Side-chain edits in a minibinder against DNA polymerase III subunit chi

The target, DNA polymerase III subunit chi from Acidobacteriota: MARLELHPLPGAKRAAEVADLAARLHGERRRVVIWVSDEGRARILDDFLWTSDKLAFLPHAVWAEGVDVADEPVVLVSRPANPNRADVLLVGDGLPPLDWAASFAEVHDLVAPGEAGEERRAHWQQLTSSGADAEPTR

The starting binder, of 79 residues: MNLEGMTLEEQLAELLRIREELEERHDAVPGPNSLEALVESPGEDYDDDSIKKITLMTEIAFVNKMIYLVRKKIRRNAQ

Backbone model:
Amino acid sequence: MARLELHPLPGAKRAAEVADLAARLHGERRRVVIWVSDEGRARILDDFLWTSDKLAFLPHAVWAEGVDVADEPVVLVSRPANPNRADVLLVGDGLPPLDWAASFAEVHDLVAPGEAGEERRAHWQQLTSSGADAEPTR
Amino acid sequence: MNLEGMTLEEQLAELLRIREELEERHDAVPGPNSLEALVESPGEDYDDDSIKKITLMTEIAFVNKMIYLVRKKIRRNAQ
């Protein structure tokens, strides 16, 4: 079962907080996959990561079929894949498939207050509730 | 942009100059100054100013990637 880390997202700057988390994980020498909901959003986040800190760049790449990213420390994906053998999944946007997310040693997501954050918590709760509901107390 | 015939240090200097010029053009276009604000609704009908800012941010991202690659080459040559 993946270790789940839910970080507060107090404002509307999700991409900035994703960039900060990815930079921290990279500084800890972790290999990271960033989940993005589609290829268009992956390109936009990629551009954001190249522009968010012009003095210190996070090495990263966008994965697509046929692109070799095995040596990249941070890889953006829009399909369930682990092309750089990462042990950490970071949710860039959207919500990844639960079974795939569980295959990582750690999962990091950002959770806003209110209804949007409740939807994310409910998504991740399905992972833990499935395990918690599996065994009756008898 | 033409980097042909430049040393790596000259390439870096030219890329930094180009980035500064692009940033000035981006900041001169009315609208939000952060790519994050512009990407809230990717692919929707953006007005002309928003399209200009998005295009400039994409160009800046490309220049930043080139700056990274050139700096990496300079570090490798210094080792």

The site on the target includes a helical stretch bearing Arg41, Ile44, Asp46, Asp47, Phe48, Trp50 and Thr51, the region from Ala12 to Ala16, and loops carrying Phe57, Pro59, Asp71 and Glu72. All structures and binding effects described here are computed, not measured. Each design is compared with its parent, the best design up to that point.

1. The first design changes arginine 19 to glutamate and proline 42 to alanine. In helix 1, Arg19 hydrogen-bonds to the backbone of target Lys54, while the loop residue Pro42 rests against target Arg41. Predicted affinity turns out much lower, and the parent stays. No reliable complex emerges; either the lost hydrogen bond or a looser loop could be responsible.

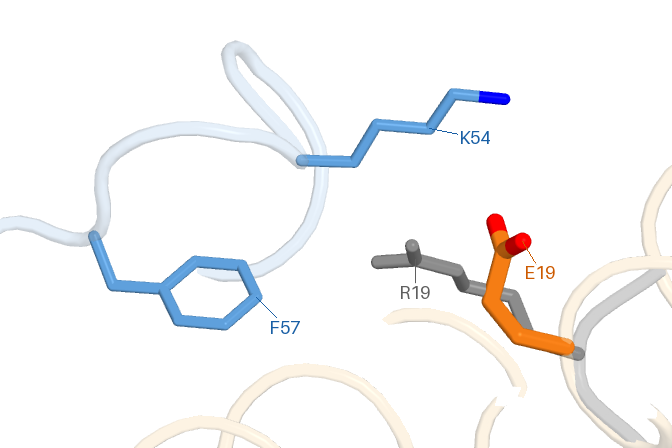
Arginine 19 to glutamate, overlaid on the parent's pose near target Lys54 and Phe57, with the old side chain gray, the new one orange and target residues blue. Here and below, any dashes link polar atoms that lie close in one sampled model; the text follows the consensus of the predictions, so the two can differ.

2. Leucine 35 to lysine is paired with methionine 57 to asparagine. Leu35, in a loop, lies against target Asp47 and Phe48, and Met57, in helix 3, against target Thr51. This variant may well bind about as tightly as the parent, which is retained. Lys35 forms a salt bridge with target Asp53, and Asn57 only grazes Thr51. Binder Val39 gains contacts while Thr58 loses its hydrogen bond, so gains and losses may cancel.

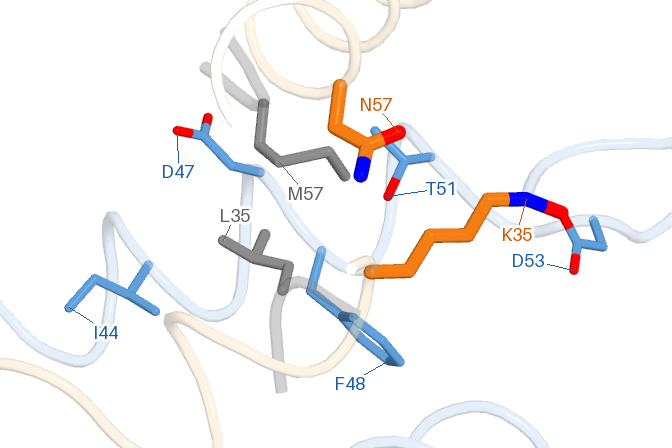
Leucine 35 to lysine and methionine 57 to asparagine, with target Asp47, Phe48, Thr51 and Asp53.

3. Helix 3 receives threonine 58 to isoleucine and glutamate 59 to glutamine. Thr58 hydrogen-bonds to target Asp47; Glu59 has no lasting contact. The calculations indicate that the pair favors complex formation, and this design becomes the parent. Ile58 leans against Asp47, Gln59 remains free, and binder Leu38 and Val39 gain nonpolar contacts with target Ile44, Ala15 and Phe48. Closer seating of helix 2 may explain the gain, which cannot be assigned to either edit.

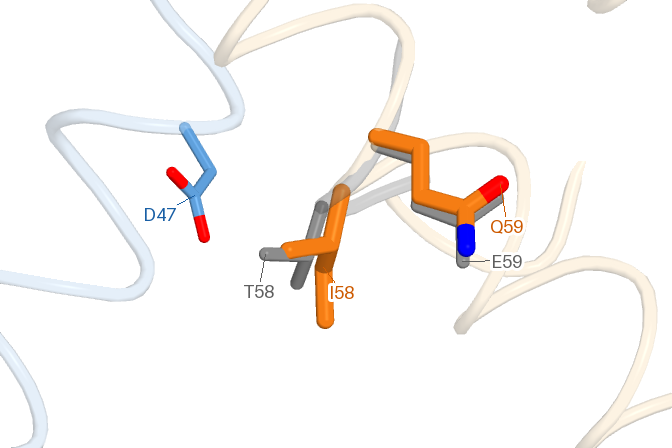
Threonine 58 to isoleucine and glutamate 59 to glutamine, with target Asp47.

4. Consider asparagine 33 to aspartate, at a loop position with no persistent target contact. Predicted affinity is raised greatly, and the edit is carried forward. Asp33 also stays clear of the target; elsewhere, binder Tyr68 reaches target Glu72 and binder Met57 leaves target Thr51. These contacts do not explain so large a gain, though aspartate might steady the loop leading into helix 2.

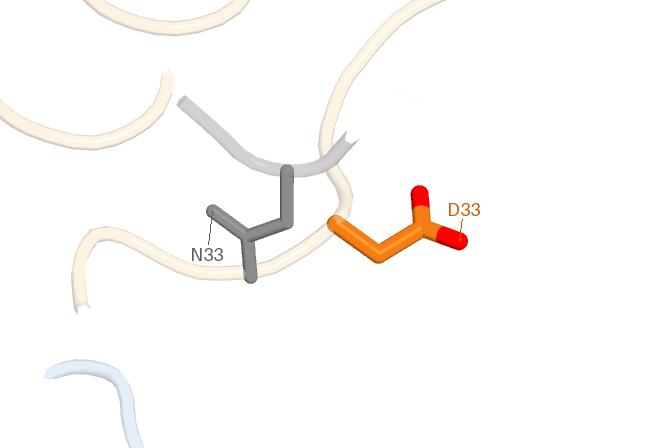
Asparagine 33 to aspartate, with no target residue near enough to draw.

5. Leucine 35 to histidine replaces the loop side chain touching target Asp47 and Phe48. Modelled binding worsens sharply, and the edit is dropped. The binder can no longer be placed with confidence. A rigid, polar ring probably fits beside Phe48 less well than leucine does.

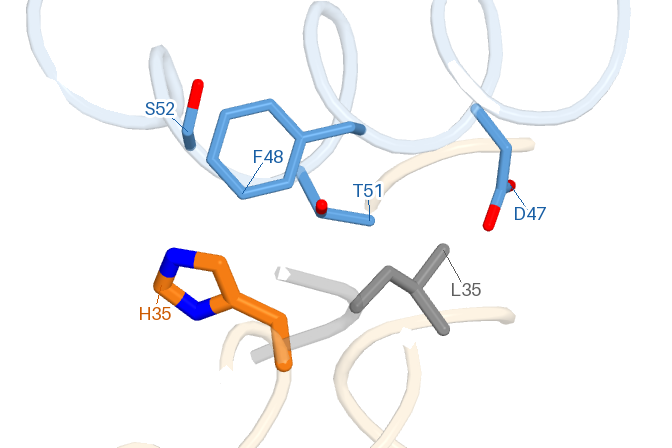
Leucine 35 to histidine, with target Asp47, Phe48, Thr51 and Ser52.

6. This design combines glutamate 36 to serine with alanine 61 to methionine. Glu36, in helix 2, touches target Lys13 and Phe48; Ala61, in helix 3, sits against target Asp47. Computed affinity comes out far lower, so the parent stands. The docking is uncertain. Serine may be too short to maintain the contacts, or methionine too large for the space.

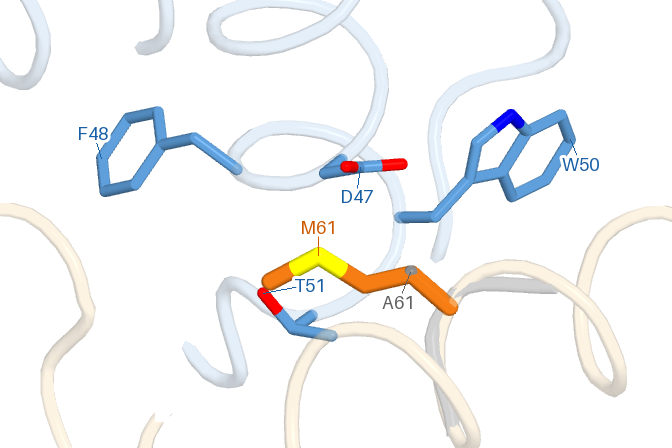
Alanine 61 to methionine, overlaid on the parent's pose, with target Asp47, Phe48, Trp50 and Thr51.

7. Serine 34 to proline accompanies leucine 35 to isoleucine. In this loop, Ser34 just brushes target Phe48, and Leu35 meets both Phe48 and Asp47. The variant may well bind much less tightly than the parent and is discarded. Pro34 makes no stable contact, and Ile35 keeps only Phe48. Both residues restrict the backbone, so either may distort the loop.

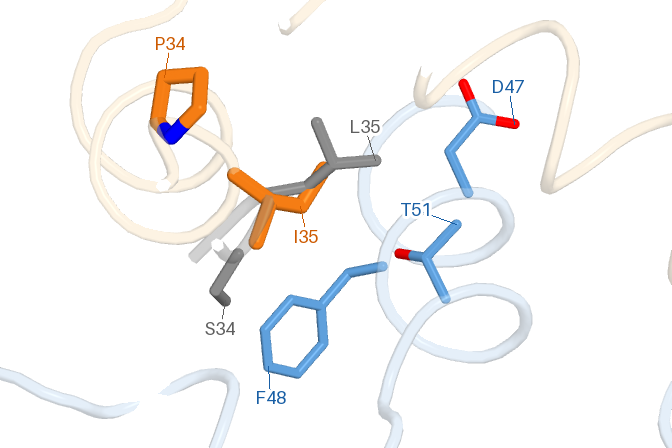
Serine 34 to proline and leucine 35 to isoleucine, with target Asp47, Phe48 and Thr51.

8. Two loop positions change, leucine 35 to glutamine and proline 42 to leucine. Leu35 contacts target Asp47 and Phe48, while Pro42 skims target Arg41 and Ile44. By calculation, the pair strongly disfavors complex formation, and neither edit is kept. No dependable arrangement is found. Reduced nonpolar contact at 35 and lost rigidity at 42 are both plausible causes.

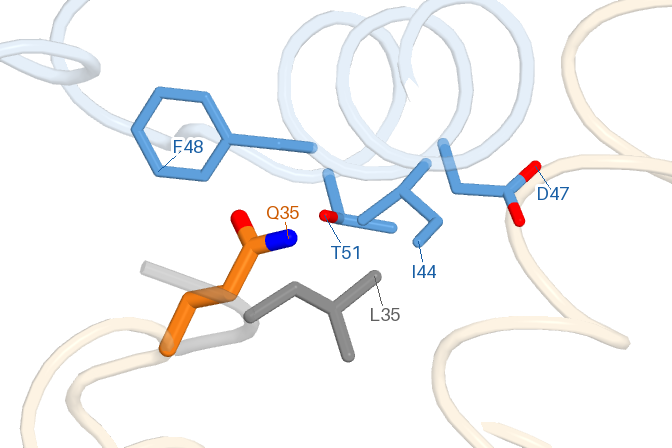
Leucine 35 to glutamine, overlaid on the parent's pose, with target Ile44, Asp47, Phe48 and Thr51.

9. Consider leucine 38 to valine, where helix 2 meets target Ile44. Expected affinity is neither appreciably raised nor lowered, and the parent remains. Val38 still reaches Ile44, suggesting that a shorter nonpolar side chain can maintain this contact.

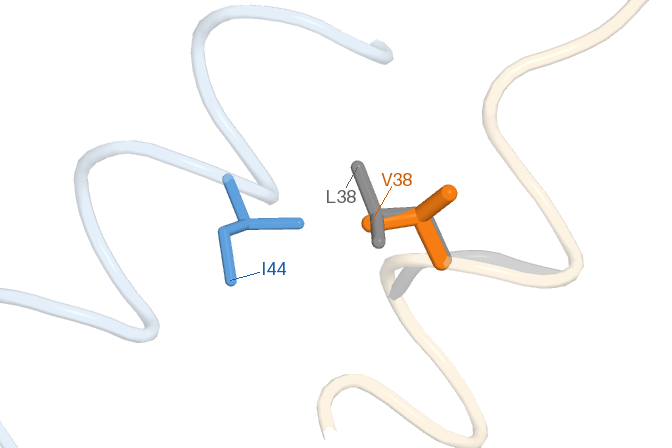
Leucine 38 to valine, with target Ile44.

10. Leucine 38 to tyrosine alters the same contact with target Ile44. Predicted binding improves, and this design becomes the parent. Tyr38 stays against Ile44, binder Pro42 now settles there too, and binder Lys65 gains a salt bridge with target Asp46. Since valine made little difference, the benefit may come from the broad aromatic face or from the accompanying adjustments.

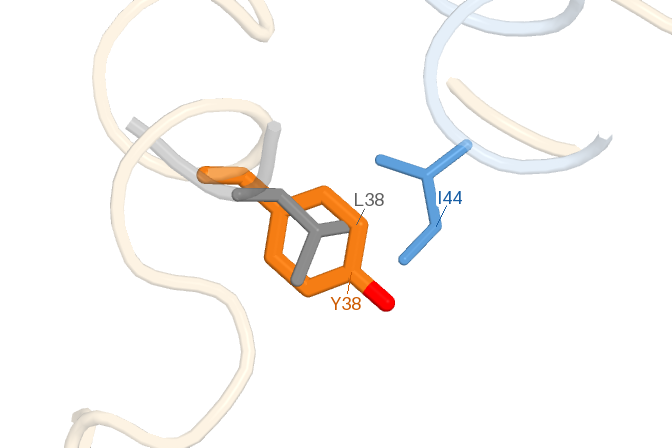
Leucine 38 to tyrosine, with target Ile44.

11. Helix 2 next receives valine 39 to leucine. Val39 nestles among target Ala15, Ile44 and Phe48, and its backbone hydrogen-bonds to target Arg41. Modelled affinity turns out much lower, and valine is retained. The complex becomes poorly defined, probably because this hollow is too snug for a longer side chain.

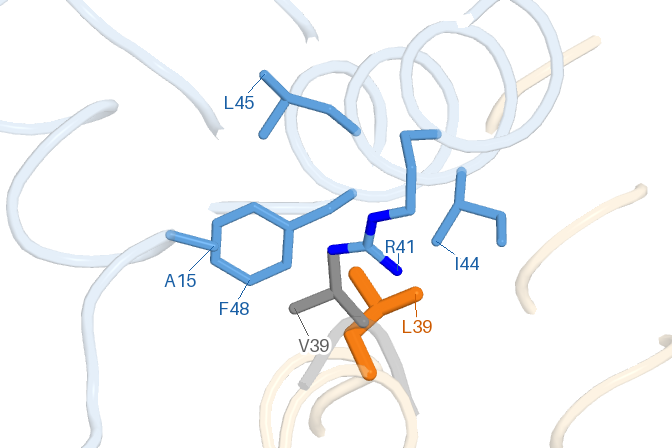
Valine 39 to leucine, overlaid on the parent's pose, with target Ala15, Arg41, Ile44, Leu45 and Phe48.

12. Alanine 61 to methionine is paired with arginine 76 to glutamine, both in helix 3. Ala61 adjoins target Asp47, and Arg76 forms a salt bridge with target Asp71. This variant may well bind far more weakly than the parent and is set aside. Its position on the target is unresolved. Methionine 61, shared with design 6, suggests crowding, although it is not tested alone.

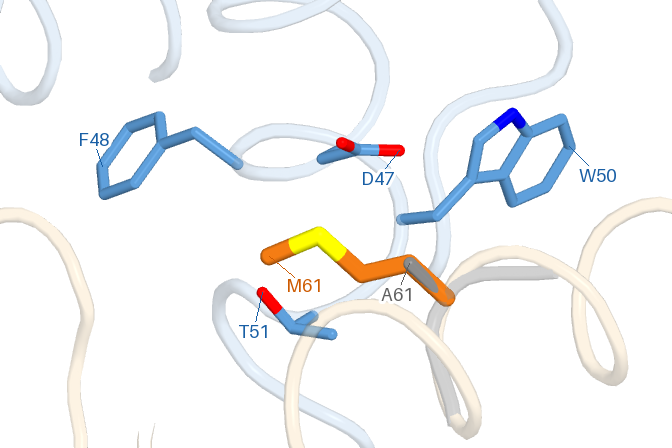
Alanine 61 to methionine, overlaid on the parent's pose, with target Asp47, Phe48, Trp50 and Thr51.

13. Asparagine 64 to tyrosine replaces a helix 3 residue that touches target Trp50 and Phe57 and hydrogen-bonds to the Trp50 backbone. The calculations indicate a roughly neutral effect on complex formation, and the parent is kept. Tyr64 retains only side-chain contact with Trp50. Its larger surface may offset the lost interactions.

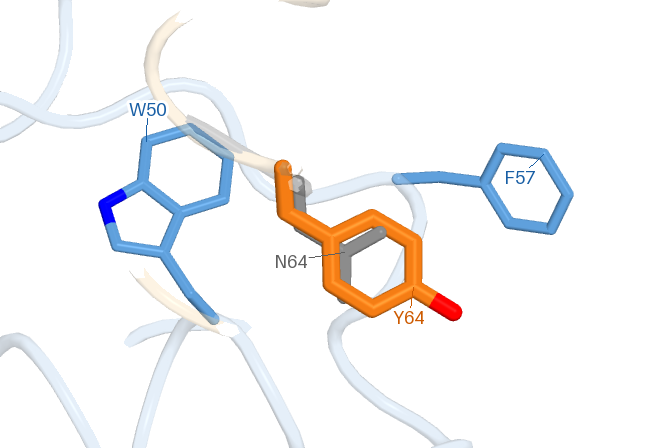
Asparagine 64 to tyrosine, with target Trp50 and Phe57.

14. Consider leucine 35 to lysine with alanine 61 to glutamine. Both original residues touch target Asp47, and Leu35 also meets target Phe48. Predicted affinity is lowered steeply, and the parent stands. No trustworthy binding mode appears. Lysine was tolerated in design 2, which points toward bulk at 61, though that design had a different parent and partner edit.

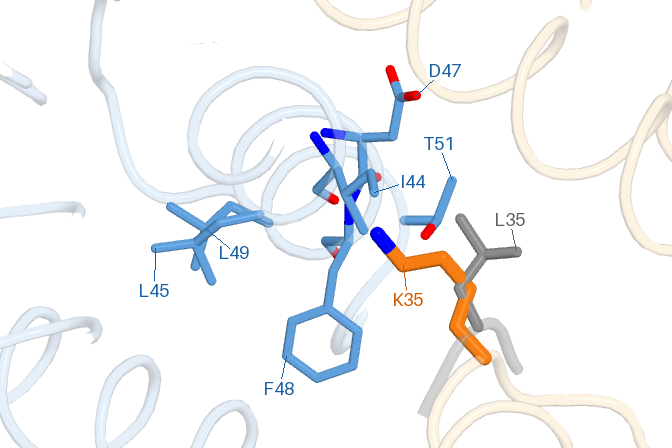
Leucine 35 to lysine, overlaid on the parent's pose, with target Ile44, Asp47, Phe48 and Thr51.

15. Arginine 76 to lysine alters the helix 3 residue that pairs with target Asp71. Computed binding holds about steady, and arginine stays. Lys76 makes no lasting target contact, so the salt bridge appears to contribute little. This strengthens the suspicion that methionine 61 caused the decline in design 12.

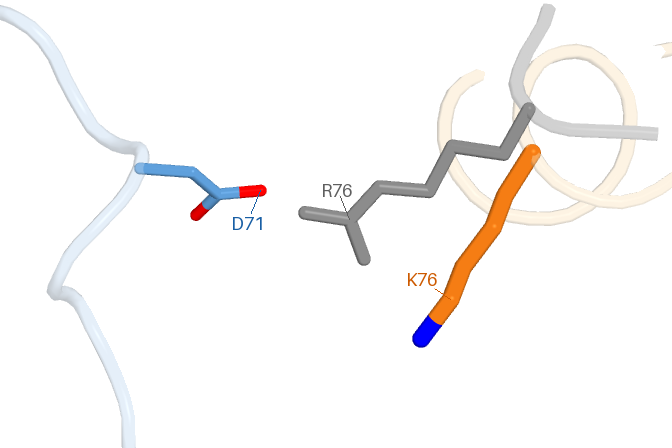
Arginine 76 to lysine, with target Asp71.

16. Isoleucine 58 to glutamate changes a helix 3 side chain lying against target Asp47. Expected affinity is essentially unchanged, and the parent is retained. Glu58 brings a like charge near Asp47, and binder Lys65 loses its salt bridge to target Asp46. New contacts, from binder Glu40 to target Lys13 and Arg14 and from binder Met57 to target Thr51, may compensate.

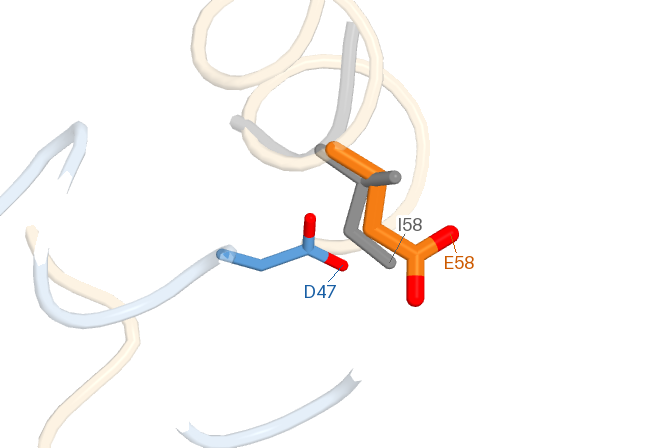
Isoleucine 58 to glutamate, with target Asp47.

The best design overall is design 10, predicted to bind far better than the start and with a confidently modelled interface. It carries asparagine 33 to aspartate, leucine 38 to tyrosine, threonine 58 to isoleucine and glutamate 59 to glutamine.

Its sequence: MNLEGMTLEEQLAELLRIREELEERHDAVPGPDSLEAYVESPGEDYDDDSIKKITLMIQIAFVNKMIYLVRKKIRRNAQ

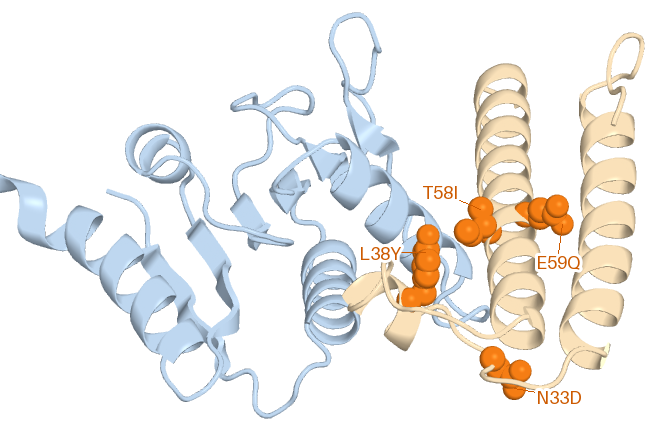
The whole final complex, with the target pale blue, the binder pale orange and side chains that differ from the start as orange spheres.

The predictions favor a binder that covers the target's nonpolar patch at Ala15, Ile44 and Phe48 with closely fitted side chains: leucine at 35, a compact valine at 39 and tyrosine at 38. They also favor aspartate at 33, although it makes no steady contact. Along helix 3, they support a small residue at 61 against target Asp47, with binder Asn64, Lys65 and Tyr68 around target Trp50. Binder Lys65, Lys72 and Arg76 supply positive charge to target Asp46, Asp71 and Glu72, though the bridge from 76 seems dispensable, and positions 58 and 64 tolerate quite different side chains.

The clearest edits to avoid, on these predictions, are histidine at 35 and leucine at 39. Larger residues at 61 and replacements of binder Arg19, Ser34, Glu36 or Pro42 also warrant caution, although that evidence comes only from paired edits.